# A minibinder against a Phycomyces zinc-binding domain protein

The binder covers a largely helical surface, rich in aromatic side chains and bordered by loops, on a reverse transcriptase zinc-binding domain-containing protein from Phycomyces blakesleeanus.

Target sequence, possibly one domain of the protein: MFPIIPRKPFSPKTFRTLCTPSPDNPVPPLHTHQWRTFWSAPIHHSVRSLWFRALHNKLSCRSVLHQTVPTIFPDGSCPICGDIKESTSHFLFTCPPKFSAWTIFWSTHFGNVPSMQDIHSALFSFRLPPSLTPDIPTVSLVSCILLAIWHHHWSFVFDDAPFLSTSVLVTAASLVTRFHAELSLTLSD

Starting binder, 67 residues: NRSERIVEVLSNYFREKADYLVFNGEGTEAAYYRALEELVEMIKDHLTPDELRRVIAEAEKIIEETL

Predicted complex (target, then binder):
Amino acid sequence: MFPIIPRKPFSPKTFRTLCTPSPDNPVPPLHTHQWRTFWSAPIHHSVRSLWFRALHNKLSCRSVLHQTVPTIFPDGSCPICGDIKESTSHFLFTCPPKFSAWTIFWSTHFGNVPSMQDIHSALFSFRLPPSLTPDIPTVSLVSCILLAIWHHHWSFVFDDAPFLSTSVLVTAASLVTRFHAELSLTLSD
Amino acid sequence: NRSERIVEVLSNYFREKADYLVFNGEGTEAAYYRALEELVEMIKDHLTPDELRRVIAEAEKIIEETL
């Protein structure tokens, strides 16, 4: 039997707050100026939402799904490459075709071959390299490859589309062009 | 606790799917997955995990038949 629930417009998040304590989710807190950098960054709002969830370990990688709900998600391995554990970092950049896309995109825009630690520092500490294209902020470029990888991950999972580094790069280039055009229109006003 | 964690994880998963569908321009289907997120939250304390899985599977079937 349900407890009596108020008749106001009701959301699942409001109910969770009333009935359960927040779990301790230990993403080390960013320093104040890092949060200021994040919230002031010239990135599309959909990517800001995605990036915010990544920072708080709220992305639905297979290891979290399997560990928590194994009856629905019987396998915590990466569906793309078969690695035994799809962690948040694997979801975002260590999966081989994902890392290949990051490597090519990073080399194209920043001029060097990244390590996995370079990508991690960019995403989780905002240690952003200088861009070879000064018209476009580095944080905007990183947001585009992040969104492209996220979209192609779910396209593989939900729509059985193959995960191809080349397709990711095409999507990322399109997002760079689109977001840069949108920023230029805003500034011309 | 385990029930709270299960609901949190499933809600995040349905949010990811809804956001993916919005990115694709499939706003009607995305709205059904946002409603499924809300349904899971409302019934969590009244169903076993197996019952919840079956309700989710039936809801997904209805969504596909409606679209």
């Amino acid at each position: 039997m349900f407890p009596i629930i108020p008749r106001k417009p009701f959301s699942p998040k409001t109910f969770r707050t009333l009935c359960t304590p927040s779990p301790d989710n230990p993403v080390p807190p960013l320093h104040t100026h890092q949060w200021r950098t994040f919230w002031s960054a010239p990135i599309h709002h959909s990517v800001r939402s995605l990036w915010f969830r990544a920072l708080h370990n709220k992305l639905s990688c297979r290891s979290v799904l399997h560990q928590t709900v194994p009856t629905i998600f019987p396998d915590g391995s990466c569906p793309i490459c078969g690695d035994i554990k799809e962690s948040t970092s694997h979801f975002l950049f260590t999966c081989p075709p994902k890392f290949s896309a990051w490597t090519i995109f990073w080399s194209t825009h920043f001029g060097n071959v990244p390590s996995m630690q370079d990508i991690h520092s960019a995403l989780f500490s905002f240690r952003l390299p200088p861009s070879l294209t000064p018209d476009i902020p580095t944080v905007s470029l990183v947001s585009c490859i992040l969104l492209a990888i996220w979209h192609h991950h779910w396209s593989f999972v939900f729509d059985d589309a193959p995960f191809l580094s080349t397709s990711v790069l095409v999507t990322a280039a399109s997002l760079v062009t689109r977001f840069h055009a949108e920023l230029s229109l805003t500034l011309s006003d | 606790n385990r029930s709270e964690r299960i609901v949190e994880v499933l809600s995040n998963y349905f949010r990811e799917k809804a956001d993916y569908l919005v990115f694709n321009g499939e706003g009607t289907e995305a709205a059904y997955y946002r409603a499924l997120e809300e349904l899971v939250e409302m019934i969590k304390d009244h169903l076993t995990p197996d019952e919840l899985r079956r309700v989710i599977a039936e809801a997904e079937k209805i969504i596909e038949e409606t679209l």

All structures are computed, and each effect reflects how a prediction model rates the interface, not a measurement. Each step mutates the current lead, the best design so far, and is compared with it. Target residues are marked as such; all others are the binder's.

## The aromatic side of helix 1

Q: Step 1 tries Y20I in helix 1. What happens?

A: It is predicted to impair binding severely. Y20 lies against target H151, W154, S155, F158 and D159, and hydrogen-bonds to the last. With isoleucine, the binder cannot be placed reliably. A short, branched side chain probably cannot cover this broad patch.

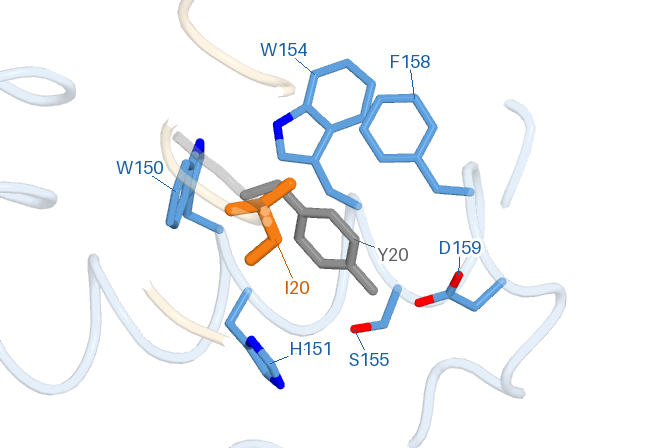
Y20I near target H151, W154, F158 and D159, with the old side chain gray, the new one orange and target residues blue. Throughout, dashed lines are the polar contacts of just the one model drawn; the text counts only contacts that most of the models share.

Q: How does Y20F with F23H fare in step 2?

A: The pair is a far poorer predicted binder. F20 keeps the ring contacts but has no hydroxyl to bond with target D159. The more polar H23 trades target L147 for W150, and the binder shifts. Either mutation could be responsible.

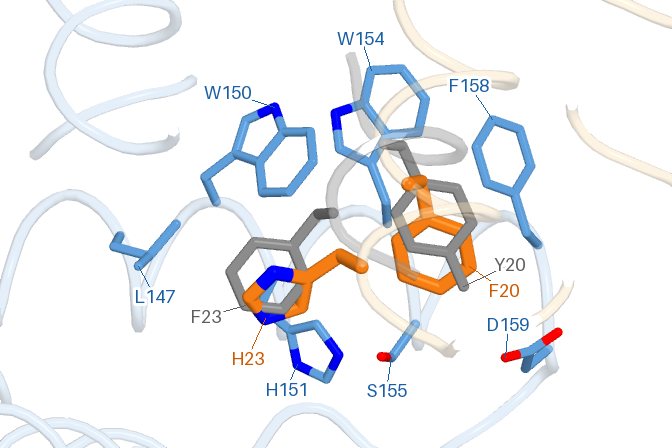
Y20F and F23H beside target L147, W150, H151 and D159.

Q: And Y20G with F23L in step 3?

A: This is expected to reduce affinity sharply, and no dependable complex emerges. Both rings that meet target H151 are gone, and glycine may also loosen the helix.

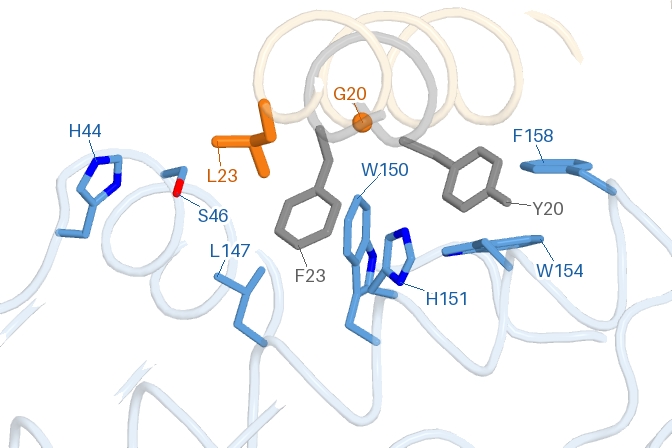
Y20G and F23L, overlaid on the earlier pose, near target L147, H151 and W154.

## Helices 2 and 3 and the first half of helix 1

Q: Step 4 makes L39F in helix 2. What follows?

A: It is predicted to improve binding greatly and becomes the current lead. Neither side chain steadily touches the target, but the pose moves. N12 gains a hydrogen bond to the backbone of target K58, Y20 gains one to target S155, and F23 reaches target L175, while V9, L10 and Y13 lose some packing. The larger ring may act indirectly, by adjusting how the binder's helices sit together.

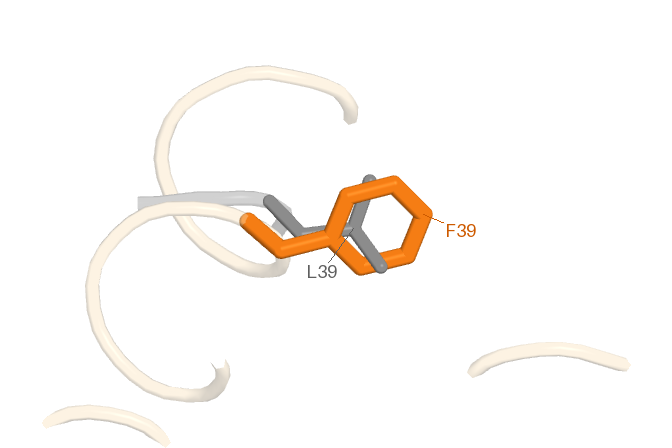
L39F, with the old binder overlaid on the new pose and no target residue near enough to draw.

Q: What do E16A and N24D do in step 5?

A: They are predicted to be strongly deleterious, leaving no trustworthy pose. E16 makes a salt bridge with target R53 and hydrogen bonds to target S60 and W150, which an alanine side chain cannot. N24 hydrogen-bonds to target H151, and aspartate puts a charge there. The two effects cannot be separated.

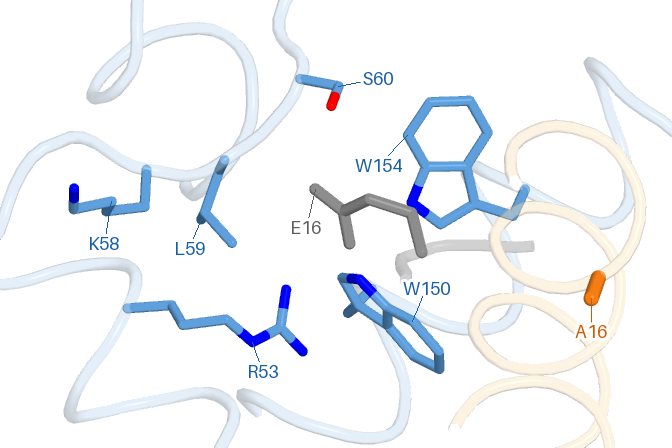
E16A, overlaid on the earlier pose, near target R53, S60 and W150.

Q: Step 6 pairs R5Q with Y20F. What is the result?

A: The pair is predicted to diminish binding. Position 5 only grazes the target either way. F20 keeps the packing but loses the hydrogen bonds to target S155 and D159, and N12 lets go of target K58. The hydroxyl plausibly matters, though it is not tested alone.

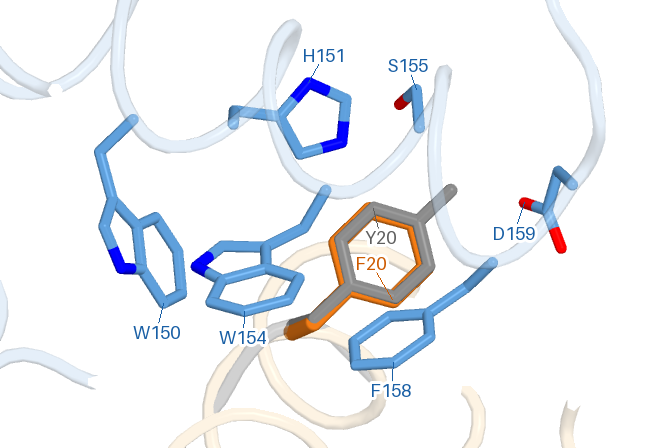
Y20F beside target W154, S155, F158 and D159.

Q: What about T66H, in helix 3, for step 7?

A: It is a poorer predicted binder. T66 rests against target F158, whereas histidine finds no lasting contact. Losing that packing may be the cost in this design.

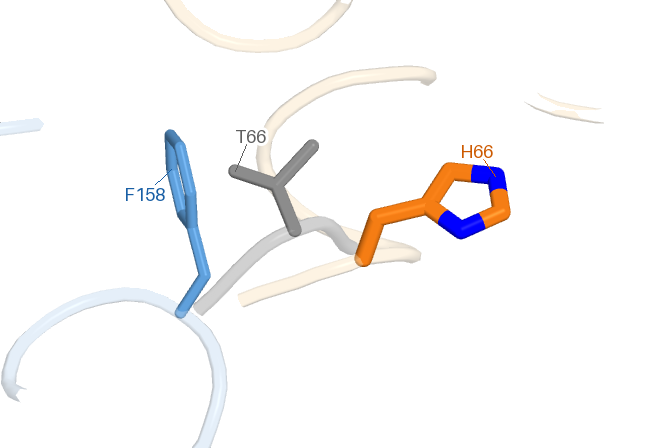
T66H near target F158.

Q: Step 8 combines V9Q and E16D. How does it compare?

A: It is expected to enhance affinity, and both mutations enter the current lead. Q9 keeps valine's contacts with target V64 and T68. The shorter D16 still pairs with target R53 and hydrogen-bonds to target S60 and W150. Elsewhere, L10 meets target V69 and I72, M42 also reaches that isoleucine, and R15 no longer sits near the like charge of target R53. Neither mutation can take sole credit.

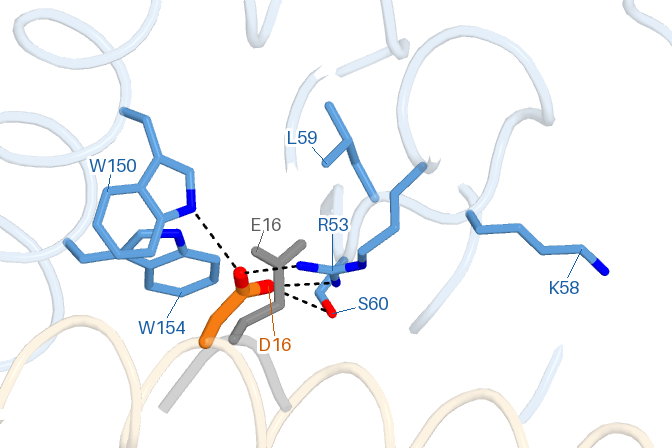
E16D among target R53, S60, W150 and W154.

## The middle of helix 1 and its surroundings

Q: What comes of Y20S with H46N in step 9?

A: They are predicted to impair binding heavily, and the binder's position becomes uncertain. Serine has a hydroxyl but lacks tyrosine's reach and ring. H46, in a loop, had hydrogen-bonded to target T71 and touched target I72, so separate parts of the interface are altered at once.

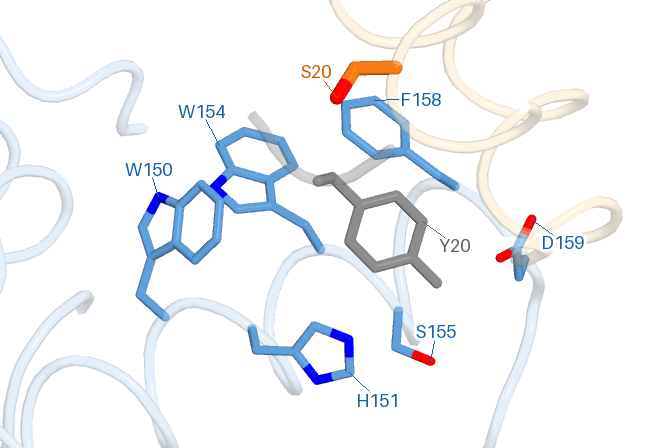
Y20S, overlaid on the earlier pose, near target W154, S155 and D159.

Q: Step 10 introduces K17P. What is the effect?

A: It is predicted to be highly deleterious, with no credible docking. K17 lies along target F158. Proline lacks both that long side chain and a backbone NH, so it probably distorts helix 1 as well.

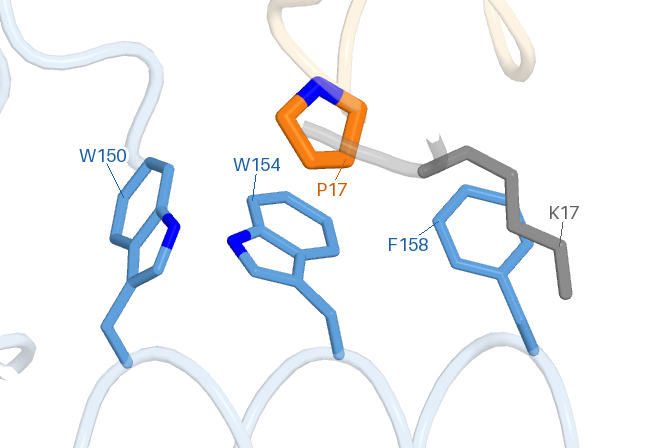
K17P near target W150, W154 and F158.

Q: How does D16W do in step 11?

A: It is a much poorer predicted binder, with no well-defined complex. D16 sits among target R53, S60, W150 and W154. Tryptophan removes the charge and probably is too bulky for this space.

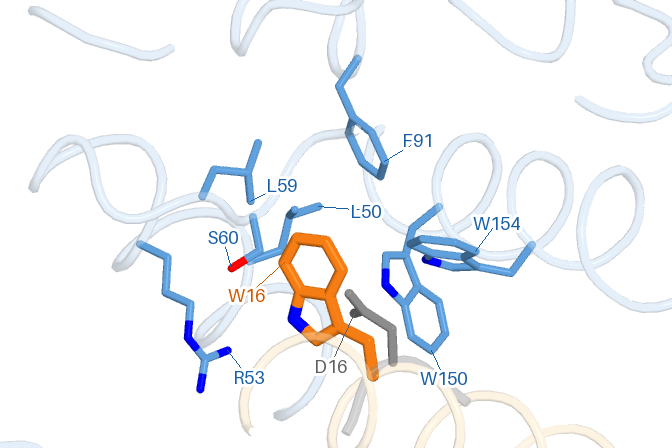
D16W among target R53, S60, W150 and W154.

Q: Step 12 tries D16E with F23H. What happens?

A: This is expected to reduce affinity greatly. E16 keeps the salt bridge to target R53, but H23 loses target L147 and L175, retaining only H151. The pose shifts, and M42 and I43 leave target I72. As in step 2, histidine may be too polar for these leucines.

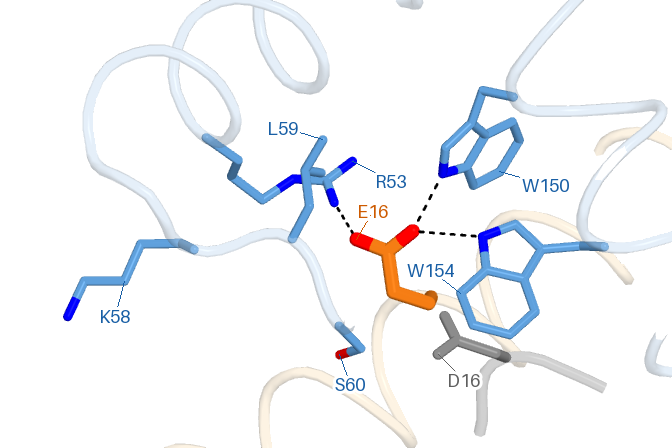
D16E near target R53, W150 and W154.

Q: And D16E with T66H in step 13?

A: This pair is predicted to boost binding and becomes the current lead. E16 holds target R53 and hydrogen-bonds to target W150, W154 and the S60 backbone, while D19 gains a salt bridge to the same arginine. T66 no longer has a steady target contact to lose, which may explain the contrast with step 7. Credit remains shared, but the result points to F23H as the likelier liability in step 12.

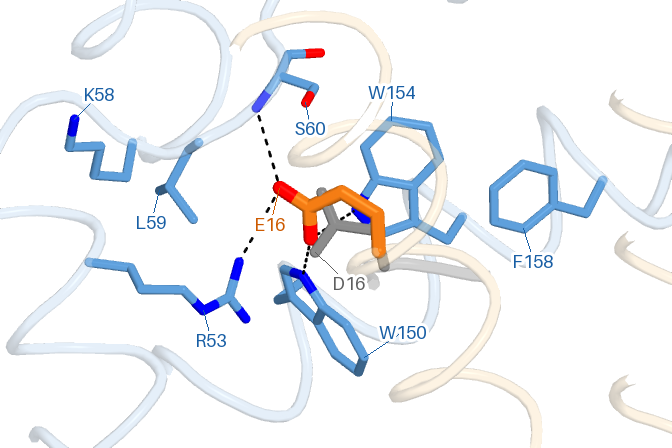
D16E beside target R53, S60, W150 and W154.

Q: What does Y20P do in step 14?

A: It is predicted to diminish binding drastically, and no convincing pose remains. Proline removes the ring and the hydrogen bonds to target S155 and D159, and may bend the helix.

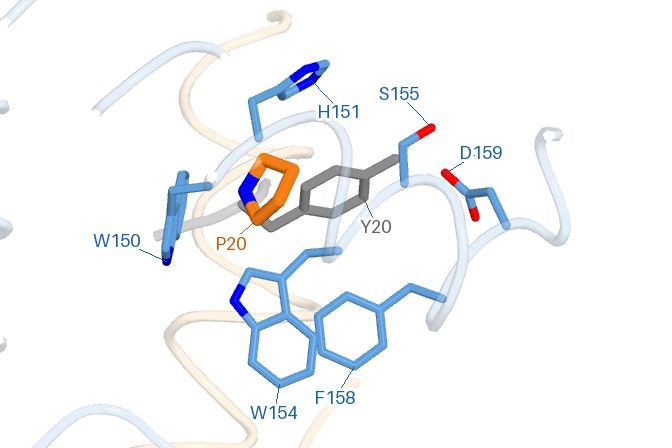
Y20P, overlaid on the earlier pose, near target H151, W154 and D159.

## Around target K58, T68 and I72

Q: Step 15 makes E8F and Q9N. How does it fare?

A: It is a far poorer predicted binder. F8 touches target K58 but cannot replace glutamate's salt bridge. The shorter N9 hydrogen-bonds to target T68 and loses target V64. E16 also slips from target S60, and F23 from target L175. The lost charge pair is a plausible cause, though not isolated.

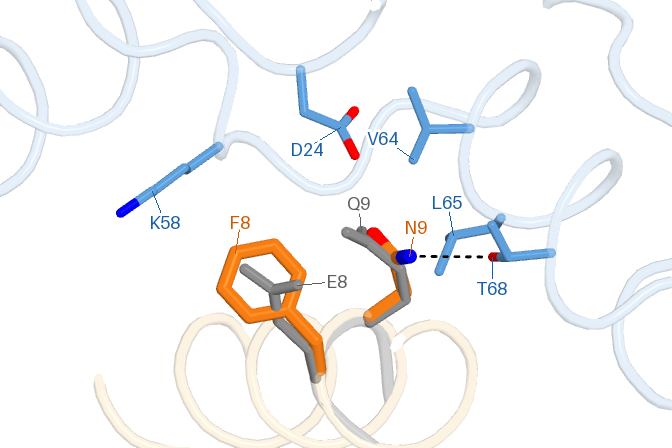
E8F and Q9N near target K58, V64 and T68.

Q: What about I43R, in helix 2, for step 16?

A: It is predicted to impair binding. I43 sits against target I72, while arginine makes no stable contact. M42 loses that isoleucine too, and L10 loses target V69. A charged side chain seems ill suited to this nonpolar cluster.

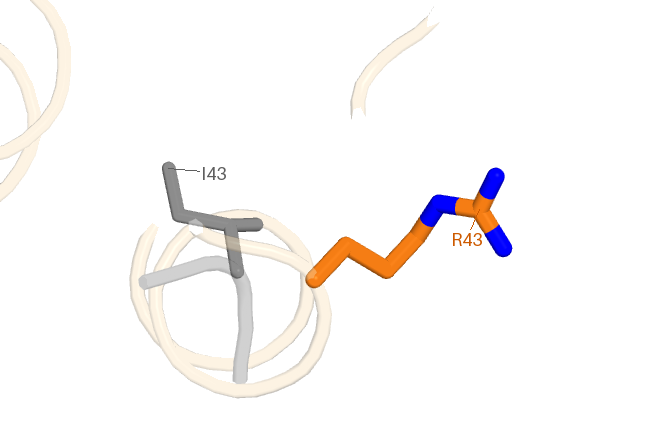
I43R, with the old binder overlaid on the new pose and no target residue near enough to draw.

Q: Step 17 pairs Q9D with E16A. What results?

A: The pair is predicted to be neutral, so the current lead stays. D9 gives up target V64 and hydrogen-bonds to target T68. A16 keeps only its contact with target W154, and the contacts do not explain why losing so much costs so little. E16 is evidently dispensable here, so step 5 may reflect N24D or its different background.

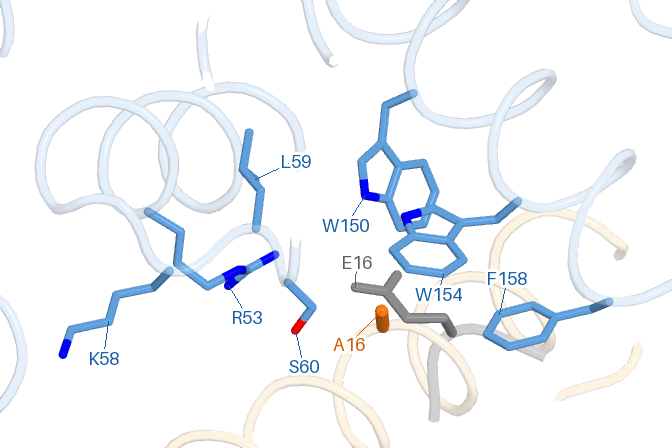
E16A near target R53, S60, W150 and W154.

## The whole interface

The best design comes from step 13. It carries V9Q, L39F and T66H, with position 16 back to glutamate. It is a far better predicted binder than the start, and its interface is modelled with confidence.

Its sequence: NRSERIVEQLSNYFREKADYLVFNGEGTEAAYYRALEEFVEMIKDHLTPDELRRVIAEAEKIIEEHL

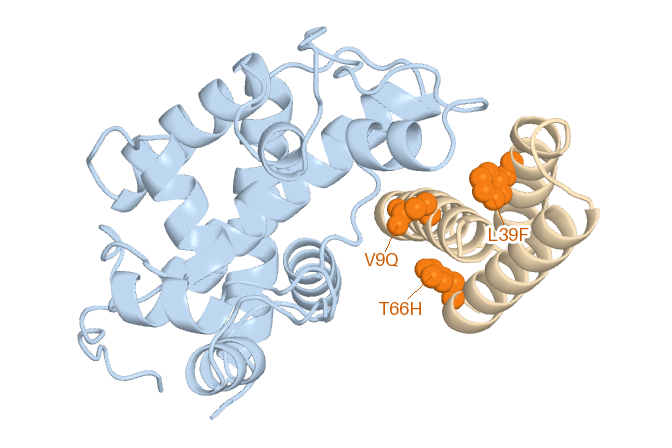
The final complex, with the target pale blue, the binder pale orange and side chains that differ from the start as orange spheres.

The predictions favor an unbroken helix 1 with tyrosine at 20, whose ring covers target H151, W154 and F158 and whose hydroxyl reaches target S155 and D159. They favor phenylalanine at 23, against target L147 and L175. Y13, K17 and N24 complete this face, though Y13 is never varied and N24 never alone.

Acidic residues at 8, 16 and 19 complement target K58 and R53, although position 16 tolerates alanine in one setting. Nonpolar L10, M42 and I43 gather around target I72, with H46 bonding to target T71. Behind the interface, phenylalanine at 39 gives the clearest single predicted gain.

The predictions disfavor proline in helix 1, nonaromatic residues at 20, tryptophan at 16 and arginine at 43. With less certainty, since they appear only in pairs, they also disfavor phenylalanine at 8 or 20, histidine at 23 and aspartate at 24.